# An antibody Fv against a Flavobacterium lipocalin-like protein

The target was a lipocalin-like domain-containing protein from Flavobacterium.

Target sequence: MKKIVIVFCILILTASCKSQNEDFTLIGKWKPIESTGSNGANKFTTKIEDGNEITFEKNNIVIDHLNNKGKYEFTGDSLHLVFDKEEFYYFCRTDKRNAKKMSLDPVNAEYQFICDEGCSTIYKKTE

Starting Fv, with heavy (H:) and light (L:) chains each numbered sequentially: VH: QVQLVQSGAEVKKPGASVKVSCKAFGYTFTTYYIHWVRQAPGQGLEWVGWINPNSGDTNYAQKFQGRVTMTRDTSISTAYMELSRLRSDDTAVYYCARSYPLYDKFDIWGQGTMVTVSS VL: DIQMTQSPSSVSASVGDRVTIACRASESIGRYLNWYQQRPGKAPQLLIYAAYFRGSGVPSRFSGSGSGTDFTLTINSLQPEDFATYYCQQDAKDPFTFGGGTKLEIK

This is the structural model for those sequences.
């Protein structure tokens, strides 16, 4: 239907206008591949071998690795997930040269970082 | 242990070219971007461009388009920046620095290479 | 290109002082802001990335704040080794531009 195509294009355009990478779209399936953290002196990167995938769909639907459905809002670099009784807030950093990579940095409800020296999960888009 | 080691100082005349090298130690060369940043005497920092050592892809600041060429040799973990048609205002210290693909923070810098352009 | 404006261009302070340095972007860069320290005759060193996170080995007296267009670097309890020039840098869009620098001098 012609109206569905127009709505999809409008949604893509609004996401692209706020993205740091114009080819980036959150919609798709993402696999975590790395975790970063710090012990105050050194930053560590740990490879994730068998990480839990997450899927972002149209109409603000997010699906976790257990097939639970939630809602999301993605505005600029701020990502908010709502699953039943749990809410998660992230700063989403995108790769300017690879639209298939992103990092999610946990923040509180006021979008303030909760790790002093950084903690991130790095995702690769698989679909 | 992680370090970038650059070639020595160069003195050039206007109109010449210079090629600066940047050798990586202590990490997998192809997994990090190499950026070039210059600093004229007594001035601030100016970004020149980056190279992806894995693919050879580059991106240059518009000011340097047509005069700069960035290359690499993955067999010796070395990046290069060549600047042509030199002029006196190209006199600067040229730094290489690395970044991880998702973050263009420059966590490791070379020691710098002074390039002096004088007649 | 995104223009980065730092203020002040220089500041005089004493050991133990609290110093705040400002950086403003010409358009919103979210949290894509890094801070570097450069001692005389040395290469720059990363202090802060993503506006907030300290780089590896950076003392806790350094902190960053801000998002959008207005950012600050704060140095609590200034130490002798902190007398240097400080640069902000945006990494939201190519070209990755730097601020003009803030020279921190001993009083």
């Amino acid at each position: 239907m012609k109206k569905i195509v127009i709505v999809f294009c409008i949604l893509i355009l609004t996401a692209s206008c706020k993205s740091q990478n114009e080819d980036f779209t959150l919609i798709g399936k993402w696999k975590p591949i790395e975790s970063t953290g710090s012990n105050g002196a050194n930053k560590f990167t740990t490879k994730i071998e068998d990480g839990n995938e997450i899927t972002f769909e149209k109409n603000n639907i997010v699906i976790d690795h257990l097939n639970n459905k939630g809602k999301y809002e993605f505005t600029g670099d701020s990502l908010h997930l709502v699953f039943d009784k749990e809410e998660f807030y992230y700063f989403c950093r995108t790769d300017k040269r690879n639209a298939k990579k992103m990092s999610l940095d946990p923040v509180n409800a006021e979008y303030q970082f909760i790790c002093d020296e950084g903690c991130s999960t790095i995702y690769k888009k698989t679909e | 242990q992680v370090q970038l080691v650059q070639s020595g100082a160069e003195v050039k005349k206007p109109g010449a070219s210079v090629k600066v090298s940047c050798k990586a130690f202590g990490y997998t060369f192809t997994t990090y971007y190499i950026h070039w940043v210059r600093q004229a005497p007594g001035q601030g920092l100016e970004w020149v461009g980056w190279i992806n050592p894995n693919s050879g892809d580059t991106n240059y600041a518009q000011k340097f388009q047509g005069r700069v060429t960035m290359t690499r040799d993955t067999s010796i973990s070395t990046a290069y920046m060549e600047l042509s048609r030199l002029r006196s205002d190209d006199t600067a210290v040229y730094y290489c620095a690395r970044s991880y693909p998702l973050y263009d923070k420059f966590d490791i810098w070379g020691q710098g290479t002074m390039v002096t352009v004088s007649s | 290109d995104i223009q980065m404006t730092q203020s002040p261009s220089s500041v005089s302070a004493s050991v133990g002082d609290r110093v705040t340095i400002a950086c403003r972007a010409s358009e919103s860069i979210g949290r894509y802001l890094n801070w570097y320290q450069q001692r005389p005759g040395k290469a720059p060193q990363l202090l802060i990335y993503a506006a907030y996170f300290r780089g590896s080995g950076v003392p806790s007296r350094f902190s960053g704040s801000g998002s959008g267009t207005d950012f600050t670097l704060t140095i609590n309890s200034l130490q002798p080794e902190d007398f240097a020039t400080y640069y902000c840098q945006q990494d939201a869009k190519d070209p990755f531009t730097f601020g003009g620098g803030t020279k921190l001098e001993i009083k």

All structures and binding outcomes described here were computed predictions, not measurements.

## The heavy-chain loops and their light-chain neighbours

Round 1 tried H:Y100->E + H:D104->E, which came out behind the starting design in the prediction. In CDR-H3, H:Y100 had hydrogen-bonded to target E34 and rested against I122 (residues without a prefix are the target's), while H:D104 had formed salt bridges with K96 and R97. The pair replaced a ring with a negative charge and lengthened an existing acid. The variant could not be placed reliably on the target, so its new contacts were unknown.

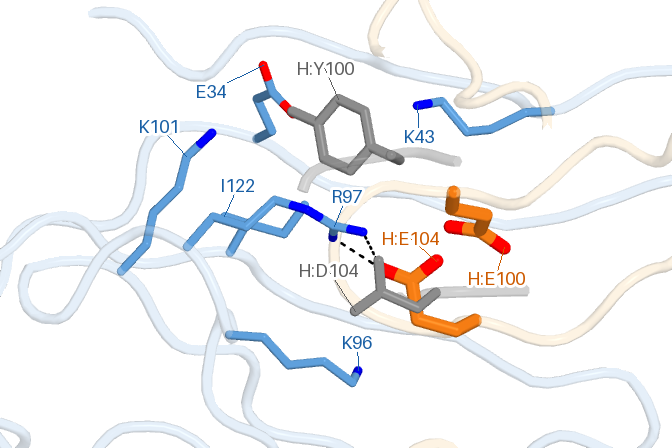
H:Y100->E + H:D104->E near target E34, K43, K96 and R97, with old side chains gray, new ones orange and target residues blue. Dashes in these pictures mark polar contacts in a single prediction; the discussion ignores those that don't recur across predictions.

In round 2, H:D104->E + L:F53->Y was predicted to be deleterious. L:F53, in CDR-L2, had lain against the target loop residues F113, C115, E117 and G118. Both mutations were conservative, adding a methylene to the acid and a hydroxyl to the ring, yet no trustworthy pose emerged. The old contacts did not explain the loss.

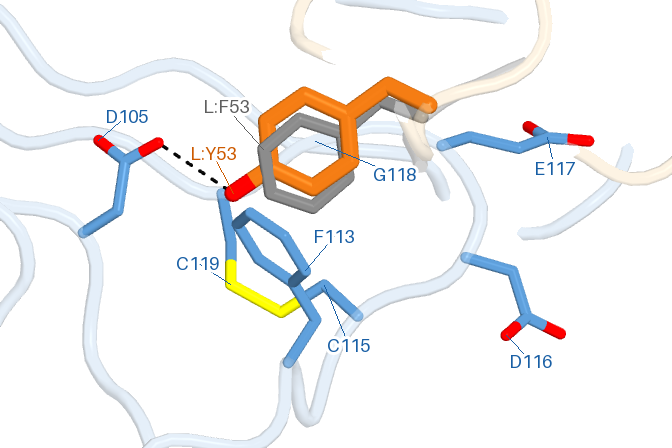
L:F53->Y beside target D105, F113, C115, E117 and G118.

Round 3, H:H35->W + H:L102->F, was predicted to destabilize the complex strongly. H:H35 in CDR-H1 had only grazed R97, but H:L102 in CDR-H3 had nestled among T94, D95, K101, M102 and I122, with a backbone hydrogen bond to R93. Two bulkier side chains may have crowded the site, although the model was too uncertain to show this.

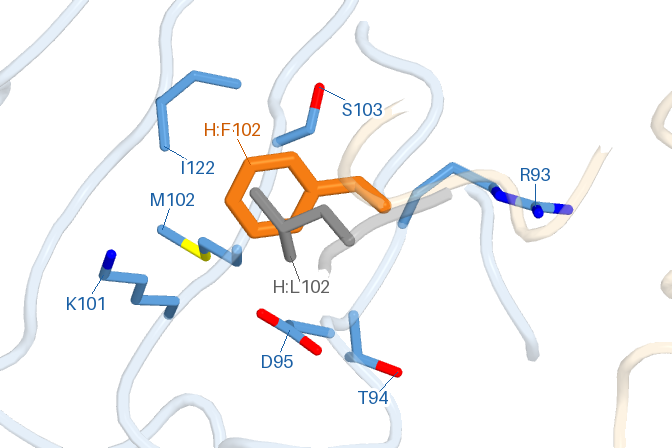
H:L102->F among target T94, D95, K101, M102 and I122.

H:L102->I + H:D104->E came out far behind in the prediction for round 4. Isoleucine kept leucine's size but branched closer to the backbone, and glutamate extended the charge that had met K96 and R97. Reshaping two nearby contacts at once may have been more than this interface could absorb, but there was no dependable pose to check.

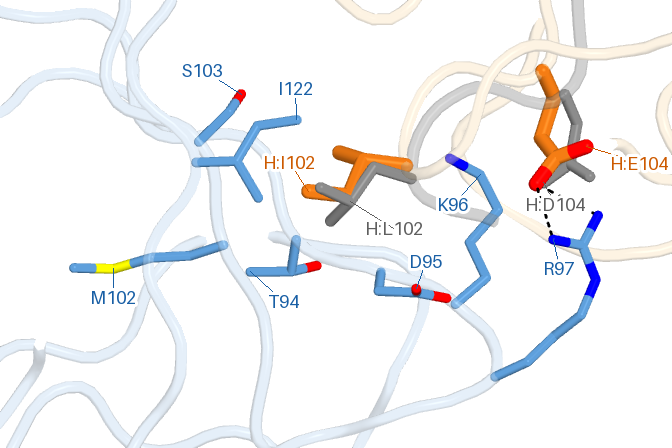
H:L102->I + H:D104->E near target D95, K96, R97, M102 and I122.

Round 5 combined H:Y103->K + L:G30->A and was predicted to be strongly deleterious. In CDR-H3, H:Y103 had leaned on R93 and hydrogen-bonded to S103, D105 and S120, all on target strands. L:G30 in CDR-L1 had scarcely reached D77. The new geometry was unresolved, but losing the tyrosine seemed the likelier cause, since a flexible, positive lysine would suit the spot beside R93 poorly.

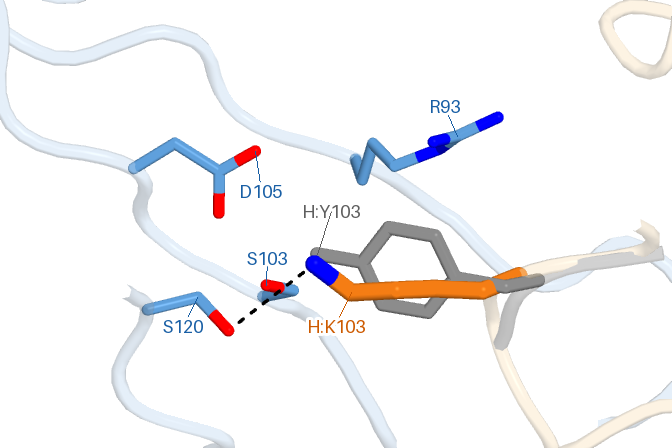
H:Y103->K with target R93, S103, D105 and S120.

With H:Y33->T + H:H35->D, round 6 fell behind in the prediction. Both sites lay in CDR-H1, where H:Y33 had packed against R97 and H:H35 had brushed it. An aromatic ring offers arginine a broad face that threonine lacks, and the added acid apparently did not compensate. The variant's placement was too doubtful to confirm this.

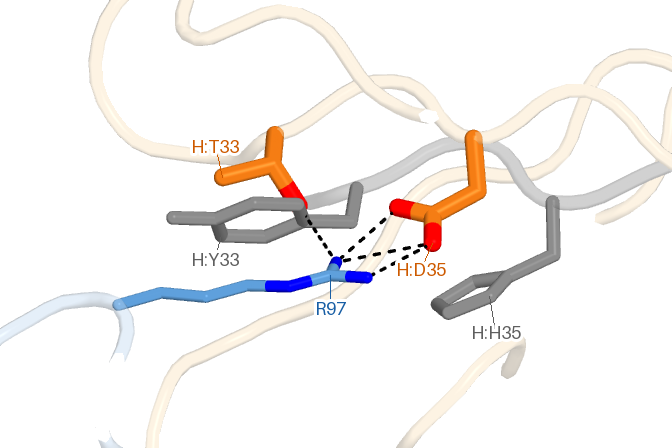
H:Y33->T + H:H35->D beside target R97.

Round 7 introduced H:Y100->H + L:Y52->F, a pair predicted to destabilize the complex greatly. Histidine offered a smaller ring where H:Y100 had reached E34 and I122. Phenylalanine removed the hydroxyl from L:Y52, which had rested on F113 from CDR-L2. Either tyrosine might have mattered, and no firm pose was available to separate them.

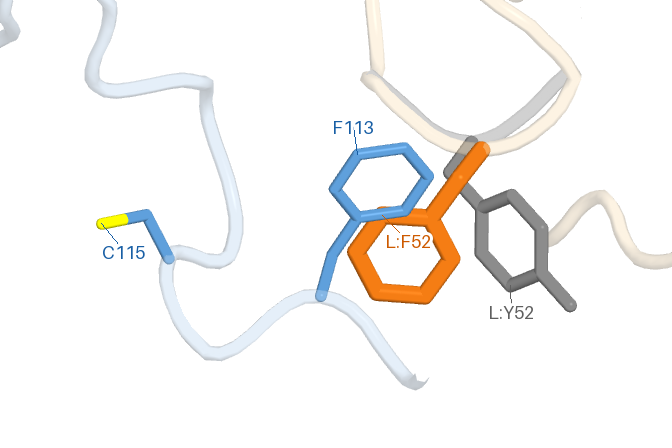
L:Y52->F next to target F113 and C115.

## Around CDR-L1 and CDR-L2

In round 8, L:R31->I + L:Y32->S came out far behind in the prediction. In CDR-L1, L:R31 had formed a salt bridge with D77 and lain against F91 and F113. L:Y32 had contacted Q20, F91 and R93 while hydrogen-bonding to Q20 and the T94 backbone. The variant had no reliable placement, but removing a charge and a ring plausibly dismantled much of this network.

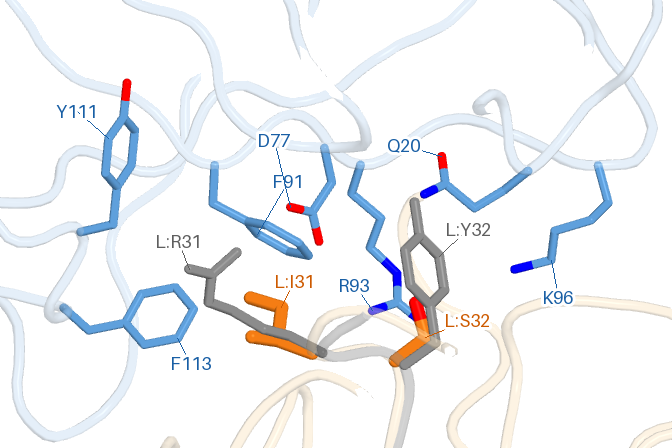
L:R31->I + L:Y32->S, laid onto the earlier design's pose, with target Q20, D77, F91, R93 and F113.

L:Y52->W + L:F53->Y, in round 9, was predicted to be highly deleterious. The two original rings had shared F113, with L:F53 extending along the loop to G118. Enlarging both may have overfilled that surface, an inference the uncertain model could not test.

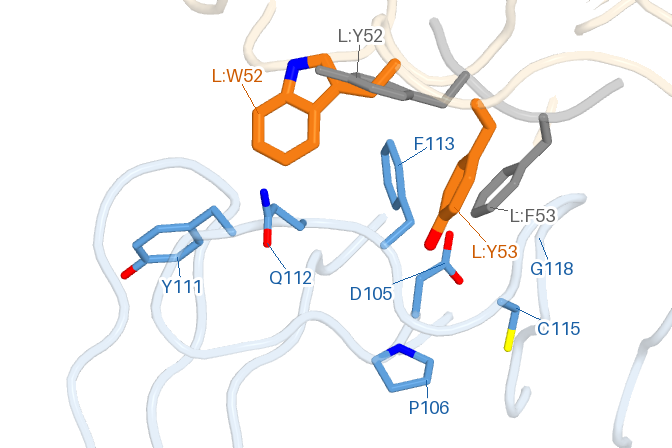
L:Y52->W + L:F53->Y near target D105, F113, C115 and G118.

Round 10 tested L:Y32->D + L:Y52->I and gave a large predicted destabilization. It removed one ring from Q20, F91 and R93 and another from F113. Aspartate was probably too short to reproduce the hydrogen bonds of L:Y32, though the new contacts could not be established.

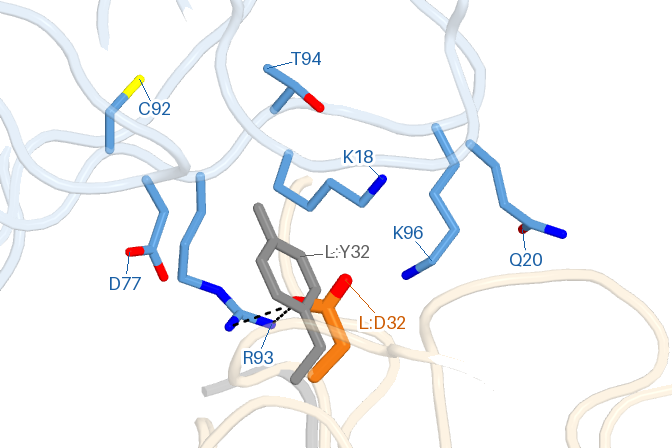
L:Y32->D with target Q20, D77, R93 and T94.

For round 11, H:Y103->S + L:Y32->R, the prediction put the variant far behind. Both tyrosines had flanked R93 and made hydrogen bonds around it. No credible pose resulted, but serine presumably left a gap, and arginine may have brought a like charge too near R93. The starting design remained the running best.

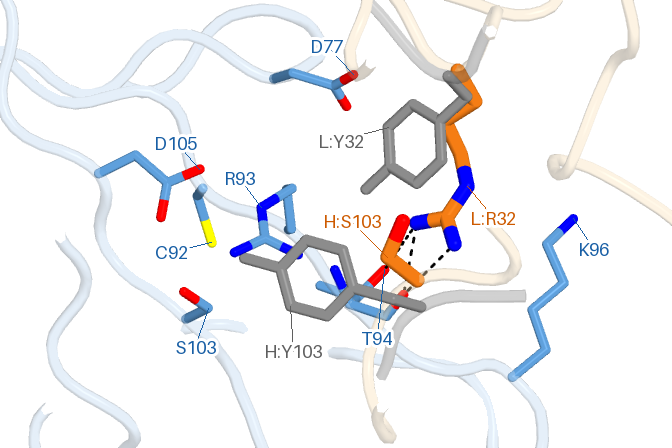
H:Y103->S + L:Y32->R around target R93, T94, S103 and D105.

## The CDR-H3 tip and the light-chain rim

Round 12 tried H:L102->I + L:G30->L, which came out ahead in the prediction. H:I102 retained contact with D95, M102 and I122 and exchanged T94 and K101 for R93 and S103. Its backbone hydrogen bond moved from R93 to K96. L:L30 packed against D77, which glycine had hardly reached. Elsewhere, H:P101 lost its backbone hydrogen bond to R97, and L:Y32 its contact with F91.

Because the same isoleucine had fared badly with another partner in round 4, the added surface of L:L30 was a plausible contributor, but neither mutation was tested alone. Both entered the running best.

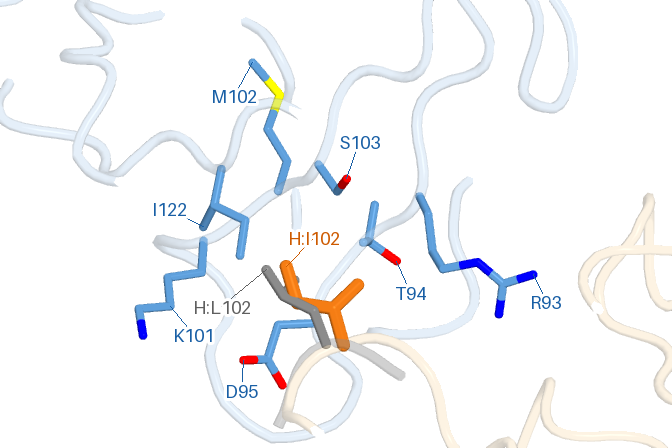
H:L102->I among target R93, D95, M102, S103 and I122.

In round 13, L:A92->T + L:K93->N was predicted to destabilize the complex. In CDR-L3, L:A92 had packed against Q20, whereas threonine only skimmed K96. L:N93 hydrogen-bonded to K96, replacing the lysine's faint contacts with Q20 and K96, and H:I102 regained T94. However, K96 lost its salt bridge with H:D104 and its hydrogen bonds with the backbones of H:I102 and L:D91. The new bond seemed to come at the expense of established ones, and the pair was dropped.

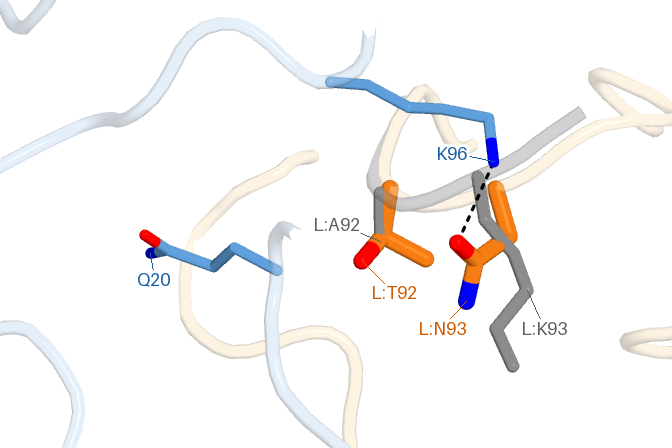
L:A92->T + L:K93->N beside target Q20 and K96.

Round 14, L:F53->Y + L:A92->Y, was predicted to stabilize the complex strongly. L:Y53 preserved the ring's contacts with F113, C115, E117 and G118 and added packing and a hydrogen bond to D105. L:Y92 gave up alanine's contact with Q20 and only brushed K96. The contacts pointed to L:Y53, but that mutation had also belonged to losing pairs in rounds 2 and 9, so any benefit probably depended on the residues around it. Both mutations were carried forward.

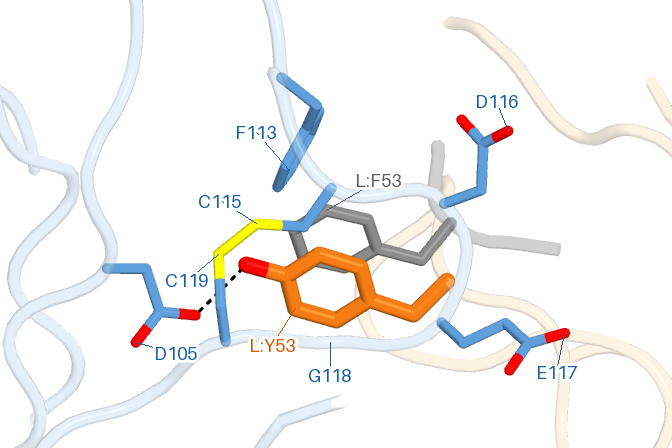
L:F53->Y with target D105, F113, C115, E117 and G118.

L:G55->Q + L:Y92->F was predicted to be neutral in round 15. Before and after, the CDR-L2 position L:55 only grazed K43, and L:92 only grazed K96, which fitted the lack of effect. A salt bridge between L:R54 and E117 disappeared without an evident net cost. The running best stayed unchanged.

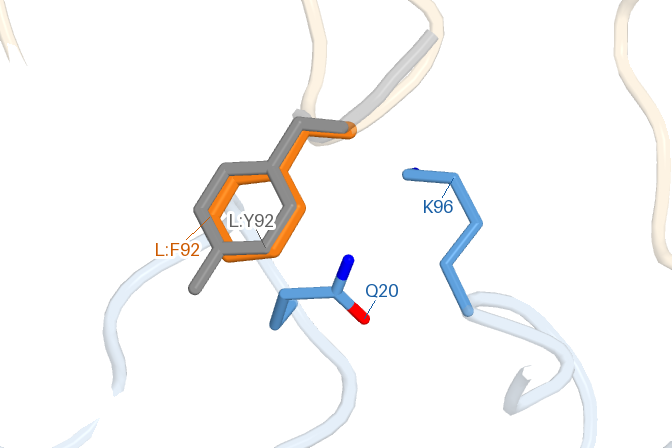
L:Y92->F near target Q20 and K96.

## The flanks of CDR-H3

Round 16 applied H:Y100->E + H:D104->E to the running best and was predicted to be beneficial. H:Y100 had packed against and hydrogen-bonded to E34, whereas H:E100 formed a salt bridge with K43. H:D104 had by now paired only with R97, while the longer H:E104 reached both K96 and R97, though it also approached the like-charged D95.

Nearby, L:D94 gained a salt bridge with R97, and H:K105 came close to the similarly positive K43. H:Y103 took over packing against S103 from H:I102 and lost its hydrogen bond to S120. The added salt bridges presumably outweighed the repulsions, and both mutations were kept. This same pair had come out behind in round 1, so its predicted value depended on the rest of the sequence.

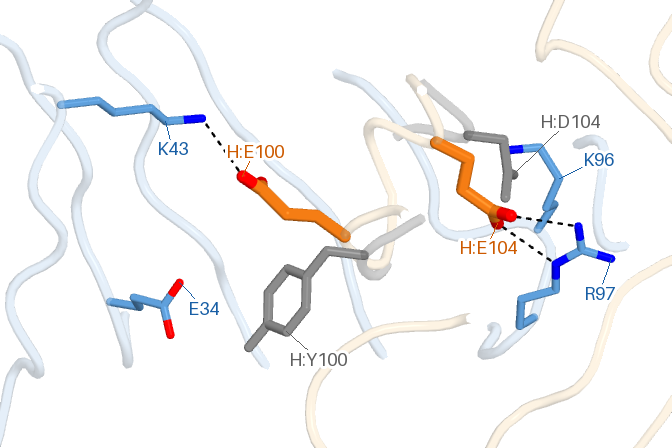
H:Y100->E + H:D104->E with target E34, K43, K96 and R97.

## The whole interface

The round 16 design was the best overall and came out far ahead of the start in the prediction, with a confidently modelled interface. It carried H:Y100->E + H:L102->I + H:D104->E + L:G30->L + L:F53->Y + L:A92->Y.

Final sequence: VH: QVQLVQSGAEVKKPGASVKVSCKAFGYTFTTYYIHWVRQAPGQGLEWVGWINPNSGDTNYAQKFQGRVTMTRDTSISTAYMELSRLRSDDTAVYYCARSEPIYEKFDIWGQGTMVTVSS VL: DIQMTQSPSSVSASVGDRVTIACRASESILRYLNWYQQRPGKAPQLLIYAAYYRGSGVPSRFSGSGSGTDFTLTINSLQPEDFATYYCQQDYKDPFTFGGGTKLEIK

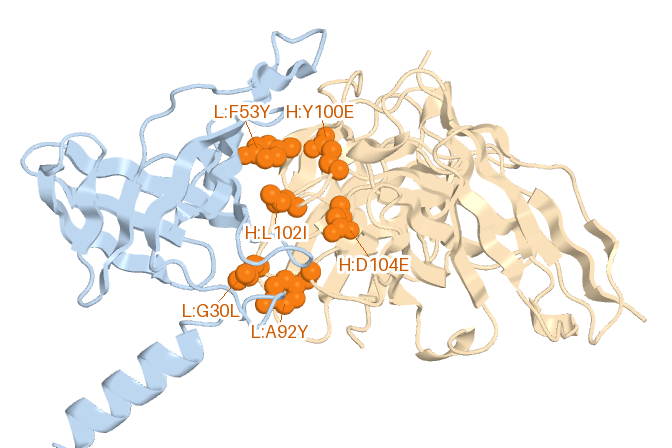
The final complex, with the target pale blue, the binder pale orange and side chains that differ from the start as orange spheres.

The predictions favored a binder that surrounded target R93 with tyrosines at H:103 and L:32 and an acid at L:91. Beside these, they favored a branched aliphatic residue at H:102 against M102 and I122. The other basic target residues were met by acids: H:E100 for K43, H:E104 for K96 and R97, and L:D94 for R97. Rings complemented those charges, with H:Y33 and H:W50 against R97 and L:F96 against K96.

On the light chain, the favored arrangement placed L:L30 and L:R31 at D77, L:Y52 and L:Y53 over F113 with hydrogen bonds to D116 and D105 respectively, and L:R54 opposite D116 and E117. L:Y92 contacted Q20 and the K18 backbone in the final model, although a variant with phenylalanine there had earlier been neutral.

The predictions disfavored pairs that put small or charged residues at H:103 or L:32, removed the ring at H:33, replaced L:Y52, placed an aromatic at H:102 or disturbed the bonds around K96. Since every mutation was tested with a partner, and several appeared in both losing and winning variants, these preferences applied to combinations more securely than to single residues.